# Editing a minibinder against an FCD domain-containing protein

The target is an FCD domain-containing protein from Gammaproteobacteria.

Target sequence: GEVAFAAVRVDELLLARANMEAMLVSLAIARGGDEWEADVLAKAHLLSKLEACDASEKMLDEWDLRHQAFHTAIVAGCGSYYLLQMRERLFDLAARYRFIWLRRT

Starting binder sequence: MLREILREALEIMLKTLNDEITPKEGKEAFKELFEEKAEEVGDEKAIKIIDLLLKPFDGLAFLAKNGGSDDEEDEEIKRELMRYI

Here is the predicted structure of the unmutated complex.
Amino acid sequence: GEVAFAAVRVDELLLARANMEAMLVSLAIARGGDEWEADVLAKAHLLSKLEACDASEKMLDEWDLRHQAFHTAIVAGCGSYYLLQMRERLFDLAARYRFIWLRRT
Amino acid sequence: MLREILREALEIMLKTLNDEITPKEGKEAFKELFEEKAEEVGDEKAIKIIDLLLKPFDGLAFLAKNGGSDDEEDEEIKRELMRYI
Repeated sequence: GEVAFAAVRVDELLLARANMEAMLVSLAIARGGDEWEADVLAKAHLLSKLEACDASEKMLDEWDLRHQAFHTAIVAGCGSYYLLQMRERLFDLAARYRFIWLRRT
Repeated sequence: MLREILREALEIMLKTLNDEITPKEGKEAFKELFEEKAEEVGDEKAIKIIDLLLKPFDGLAFLAKNGGSDDEEDEEIKRELMRYI
């Protein structure tokens, strides 16, 4: 019924996100320069500072921010403003559906 | 070095997306990749962090394919992905 339809739409959205992310990472690897590499390593370093801590709820919020910054830094090397805007739109759509997905379980 | 790690991690993710390997096989392949690179480069901390940060790609492919598996490990991967997504 309603849960089955919501699950199919979320699955389609997650598939789109996965394929977009893979394409953007591939482009970033091909196009990124020294500044891109330095930024990715900087974000990985900042995220690593939190991996040494026990998971408190405040640290989980900061971890999410740094993890998003790390993945954003990776795809930023793709060289396409419009593809990055499309990626952000898919992220916003997934955020709106996150509650529906979690209610299935 | 970073490019090579990312390229190989992306290949593992694409195999998972195309159902050539399962998400659990993909996770194991990530672990083997980083153990190999740790021996080559000697910066195990950075390599381990990169491995952990690539987990969402593995889980995104699984969620798209299965739509919420009952496997406890798969459910944990899904919860992590929902936090990032």

All structures and changes in binding described here are computed, not measured.

## Trial 1: R3Y+L6I+L14Y+L52N

As a result of R3Y+L6I+L14Y+L52N, predicted affinity falls below that of the parent, the best design so far. The parent's Arg3 forms a salt bridge with target Glu37, while its Leu6 and Leu14 rest against target Trp36 and Ala22. The variant cannot be placed reliably, leaving the cause unresolved, and is discarded.

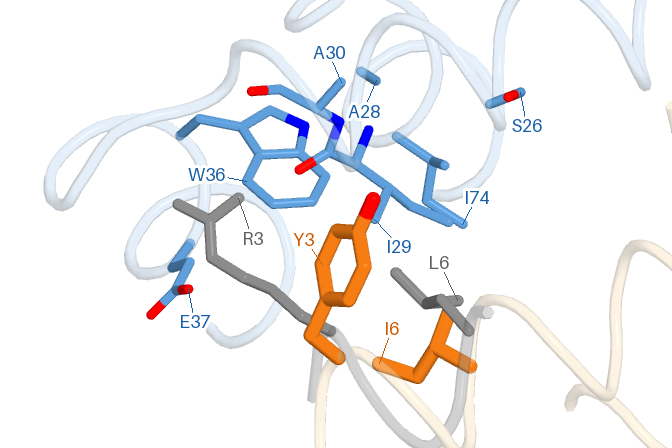
R3Y and L6I overlaid on the parent's pose near target Trp36 and Glu37, with old side chains gray, new ones orange and target residues blue. Only one of the repeated predictions is pictured each time, with dashes for its possible hydrogen bonds; a bond that most other predictions lack is treated as absent in the text.

## Trial 2: R3V+L6T+F57H+G67L

The R3V+L6T+F57H+G67L variant is predicted to bind worse and is dropped. Binder Arg3 and Leu6 are again replaced, alongside two residues without stable target contacts. Disruption of the first helix's contacts is plausible, but no dependable pose confirms it.

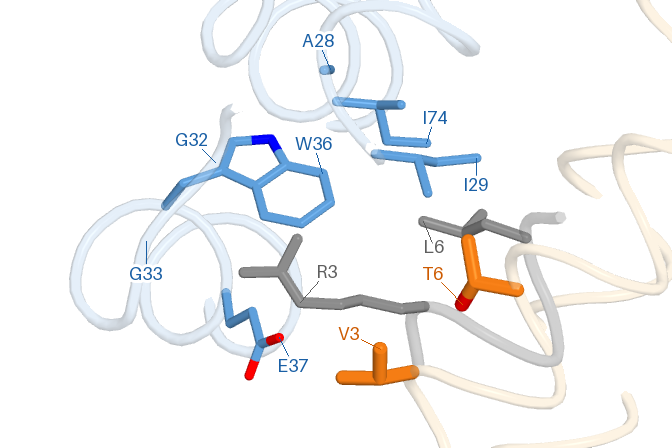
R3V and L6T overlaid on the parent's pose near target Gly32, Trp36 and Glu37.

## Trial 3: I49L+L53K+E75M+R83H

The binder with I49L+L53K+E75M+R83H roughly matches the parent in predicted affinity. Its Leu49, Lys53 and Met75 reach target Ser48, Leu47 and Trp101, while position 83 trades a salt bridge with target Asp64 for packing against Leu102. Gains and losses may cancel in the shifted pose, and the parent stays.

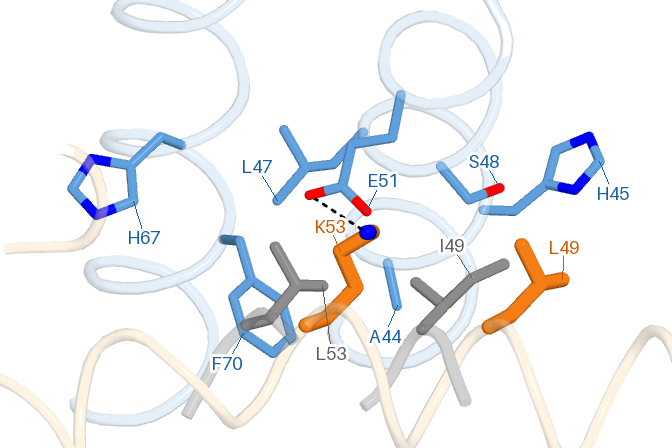
L53K and I49L beside target Leu47, Ser48 and Phe70.

## Trial 4: R3N+L53H+F57Q+L63I

The expected effect of R3N+L53H+F57Q+L63I is neither stronger nor weaker binding, so the parent stands. In a shifted pose, binder Asn3 hydrogen-bonds to target Glu37, perhaps substituting for the salt bridge. Binder His53 and Gln57 add hydrogen bonds to the target's Ala44 backbone and His71, and binder Ile63 meets target Leu14, without net benefit.

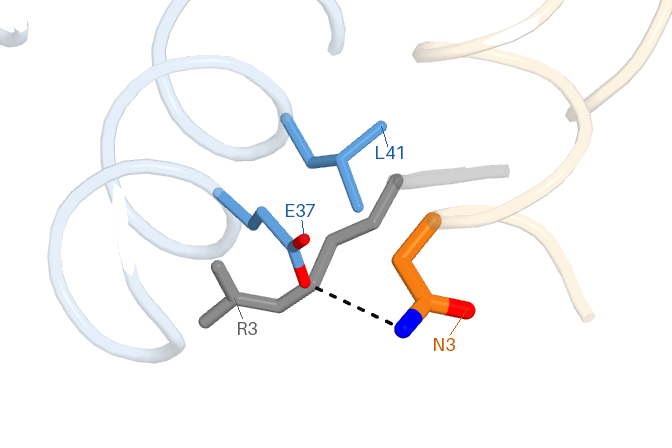
R3N near target Glu37 and Leu41, with the parent overlaid on the new pose.

## Trial 5: L2E+L53D

Judged against the parent, L2E+L53D confers essentially no change in modelled binding and is not kept. Binder Glu2 only grazes target Leu41, and position 53 leaves target Phe70 for Leu47, near the like-charged Glu51. A shift in pose may absorb these seemingly unfavorable changes.

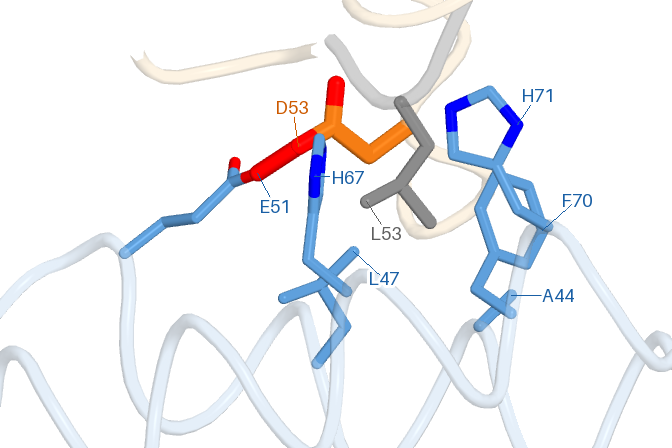
L53D among target Leu47, Glu51 and Phe70.

## Trial 6: M82I+R83P

Consider M82I+R83P: predicted affinity is raised greatly, and both edits are carried forward. Binder position 82 gives up target Leu14 and a backbone hydrogen bond to Arg98, settling against target Tyr97, Trp101 and Leu102, a hydrophobic patch suited to isoleucine. Binder Pro83 loses the salt bridge to target Asp64 and makes only light contact. Proline restricts the backbone and may favor the accompanying shift in pose, although neither edit is tested alone.

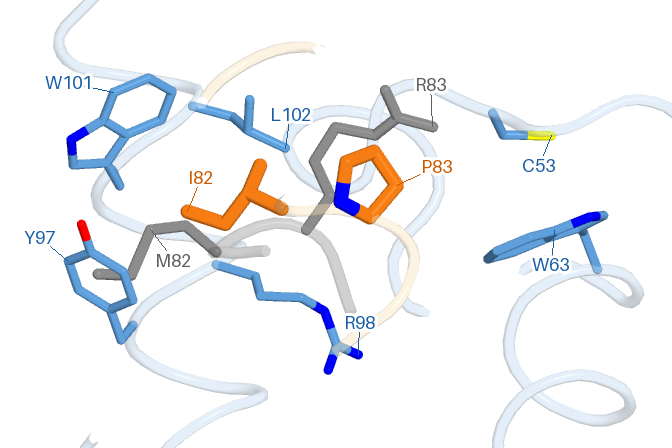
M82I and R83P near target Trp63, Tyr97 and Trp101, with the parent overlaid on the new pose.

## Trial 7: L17T+L63E+E75K+I85V

As a result of L17T+L63E+E75K+I85V, predicted affinity declines, and the edits are discarded. Binder position 17 leaves target Ala18 and Asn19 for Leu15, and binder Glu63 sets a charge against the target's nonpolar Leu14. Either could be costly. Contacts at binder positions 75 and 85 hardly change.

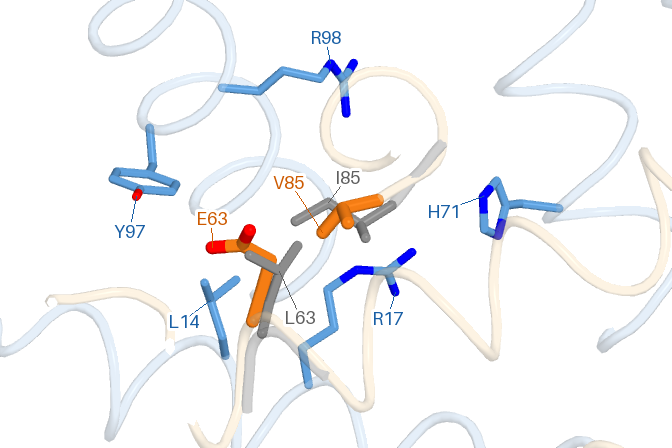
I85V and L63E with target Leu14, Arg17 and Tyr97.

## Trial 8: P56V+G67A

The P56V+G67A variant is expected to bind far worse and is set aside. Binder Val56 adds target Phe70 to an existing contact with His71, while binder Ala67 brushes target Val10, Asp11 and Leu14. Contacts of the binder's first helix also rearrange, but none of this clearly explains so large a loss.

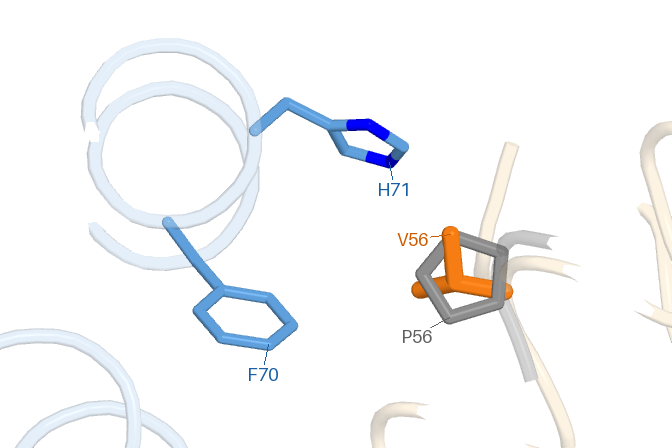
P56V beside target Phe70 and His71.

## Trial 9: L14Q+P56V+L60Q+G68N

The binder with L14Q+P56V+L60Q+G68N is predicted to outbind the parent and replaces it. Its Gln60 hydrogen-bonds to target Arg17, and an amide plausibly suits the charged Arg17 and Glu21 better than leucine does. Binder Asn68 supplements a backbone hydrogen bond to target Asp11 with one from its side chain. Binder Val56 again spans target Phe70 and His71, while binder position 14 stays peripheral. No single edit can be credited.

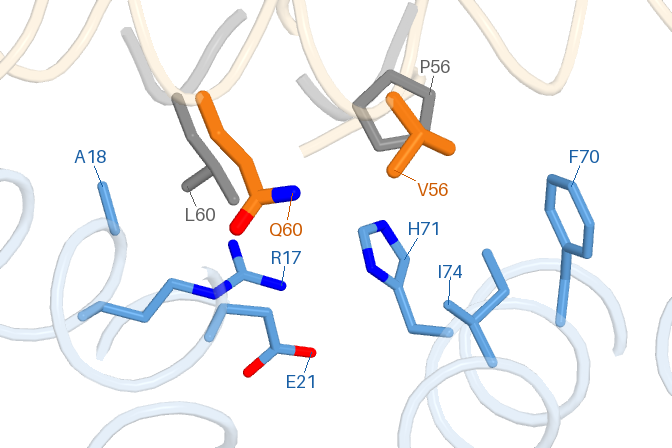
L60Q and P56V with target Arg17, Glu21, Phe70 and His71.

## Trial 10: V56T+N68R

The computed effect of V56T+N68R is little change in binding, so the parent remains. Binder Thr56 keeps target Phe70 and hydrogen-bonds to His71, while binder Arg68 forms a salt bridge with target Asp11. These polar interactions may only repay the cost of shedding water.

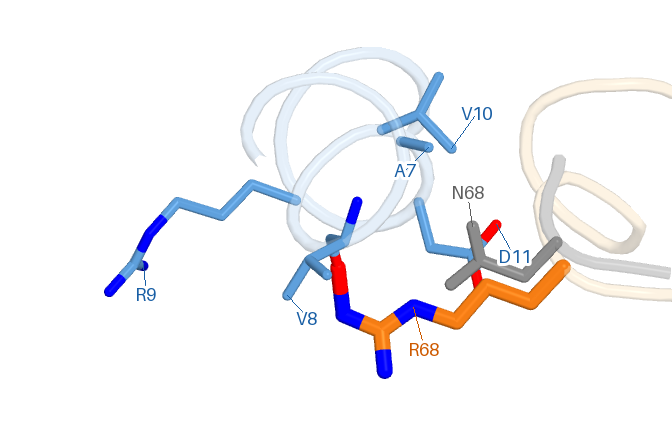
N68R near target Val8 and Asp11.

## Trial 11: I49Y+L53Q+K65M+G67V

Judged against the parent, I49Y+L53Q+K65M+G67V leaves predicted binding about level and is not adopted. Binder Tyr49 gains a hydrogen bond to target His45, and binder Val67 fits against target Val10, Asp11, Leu14 and Tyr97. Possibly offsetting this, binder Gln53 largely releases target Phe70, and binder Asn68 loosens from target Asp11. Binder Met65 makes little contact.

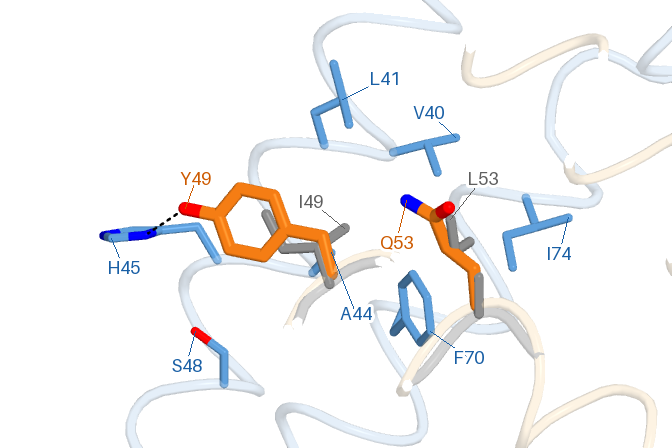
I49Y and L53Q near target Ala44, His45 and Phe70.

## Trial 12: L10I+L53S+V56A+Q60M

With L10I+L53S+V56A+Q60M, modelled affinity is neither raised nor lowered, and the parent is retained. The binder's smaller Ser53 and Ala56 withdraw from target Phe70, and its Ile10 loses target Ala22. Binder Met60 exchanges the hydrogen bond to target Arg17 for added packing against His71, which may compensate.

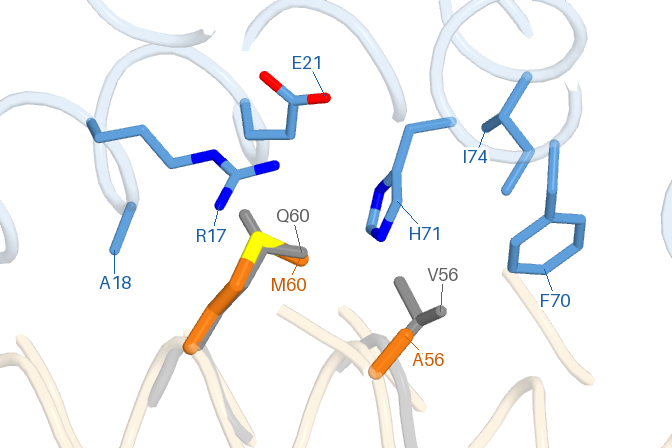
Q60M and V56A with target Arg17, Phe70 and His71.

## Trial 13: L17H+A64I

As a result of L17H+A64I, much predicted affinity is lost, and neither edit is kept. Binder Leu17 lies against target Ala18 and Asn19, whereas histidine scarcely reaches Ala18. Binder Ile64 spreads from target Leu15 onto Leu14 and Ala18. Its bulk may displace the binder's first helix, where Leu10 and Met13 also lose contacts.

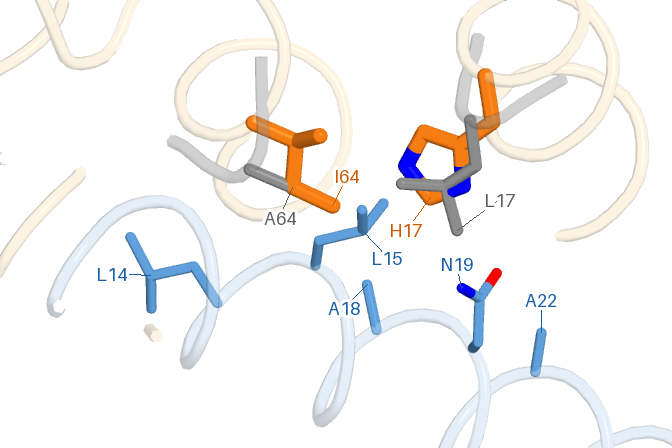
A64I and L17H near target Leu14, Leu15, Ala18 and Asn19.

## Trial 14: V56L+N68D

The V56L+N68D variant is predicted to bind about equally, leaving the parent in place. Binder Leu56 preserves packing against target Phe70 and His71. Binder Asp68 brings a like charge near target Asp11, but the backbone hydrogen bond survives, which may explain the tolerance.

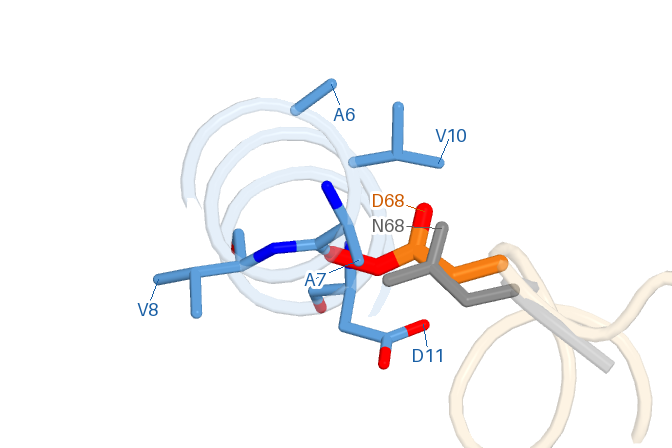
N68D beside target Ala7 and Asp11.

## Trial 15: R3Y+Q14M+A64R+N68Q

The binder with R3Y+Q14M+A64R+N68Q falls far short of the parent in predicted binding and is discarded. Tyrosine cannot reproduce binder Arg3's salt bridge to target Glu37, and arginine may crowd the site where binder Ala64 meets target Leu15. Without a trustworthy pose, both explanations remain conjecture.

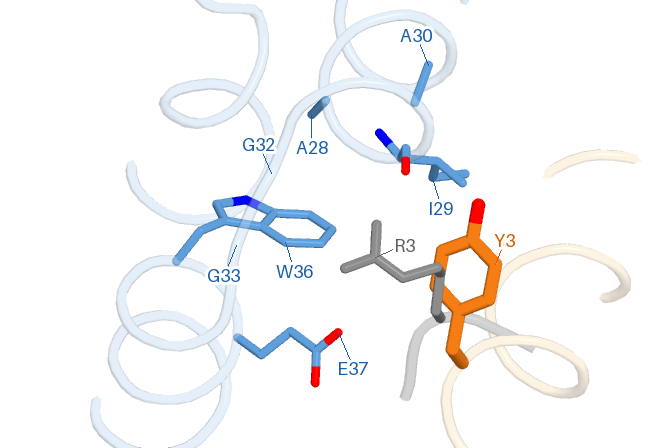
R3Y overlaid on the parent's pose near target Ile29, Trp36 and Glu37.

## Trial 16: Q14K+I82M

The expected effect of Q14K+I82M is binding of about the same strength, and the parent stays. Binder position 14 loses its marginal contact with target Ala22. The restored binder Met82 covers target Tyr97 and Trp101 as isoleucine does, adding Arg98 and Leu102. This suggests, without isolating it, that R83P matters more than M82I in trial 6.

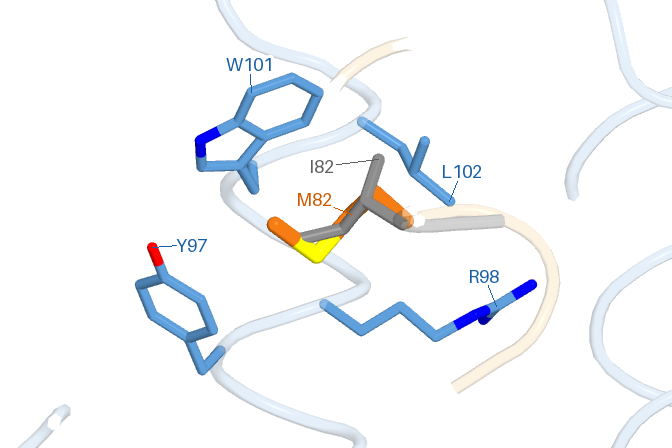
I82M with target Tyr97, Arg98, Trp101 and Leu102.

## The final design: L14Q+P56V+L60Q+G68N+M82I+R83P

The best design comes from trial 9, includes the edits of trial 6, and is predicted to bind far better than the start, with a confidently modelled interface.

Final sequence: MLREILREALEIMQKTLNDEITPKEGKEAFKELFEEKAEEVGDEKAIKIIDLLLKVFDGQAFLAKNGNSDDEEDEEIKRELIPYI

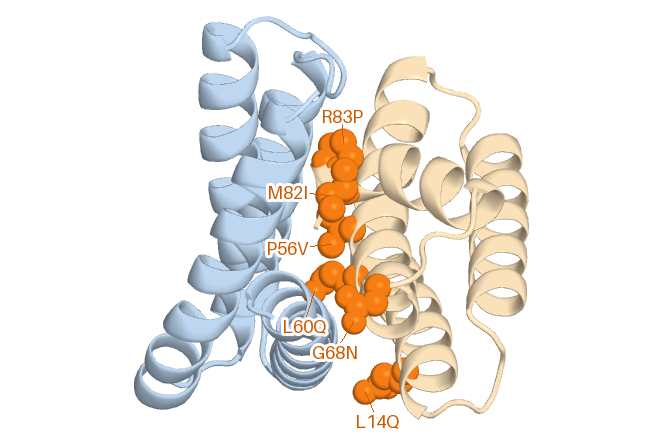
The final complex, with the target pale blue, the binder pale orange and side chains that differ from the start as orange spheres.

The predictions favor a first binder helix whose Leu6, Leu10, Met13 and Leu17 provide nonpolar cover for the target between Ala18 and Trp36, with a hydrogen-bond donor at binder position 3 facing target Glu37. At the binder's other end, they favor Pro83 against target Trp63, preceded by isoleucine or methionine against target Tyr97 and Trp101.

The binder's middle is more permissive. Its Val56 suits target Phe70 and His71, its Gln60 target Arg17, and its Asn68 target Asp11, but alternatives appear in comparable designs, as do polar residues at binder position 53.

The predictions disfavor combinations that enlarge binder Ala64, make Leu17 polar, replace Leu6, or put tyrosine or valine at position 3. Each of these changes is tried only alongside others, so its individual cost remains an inference.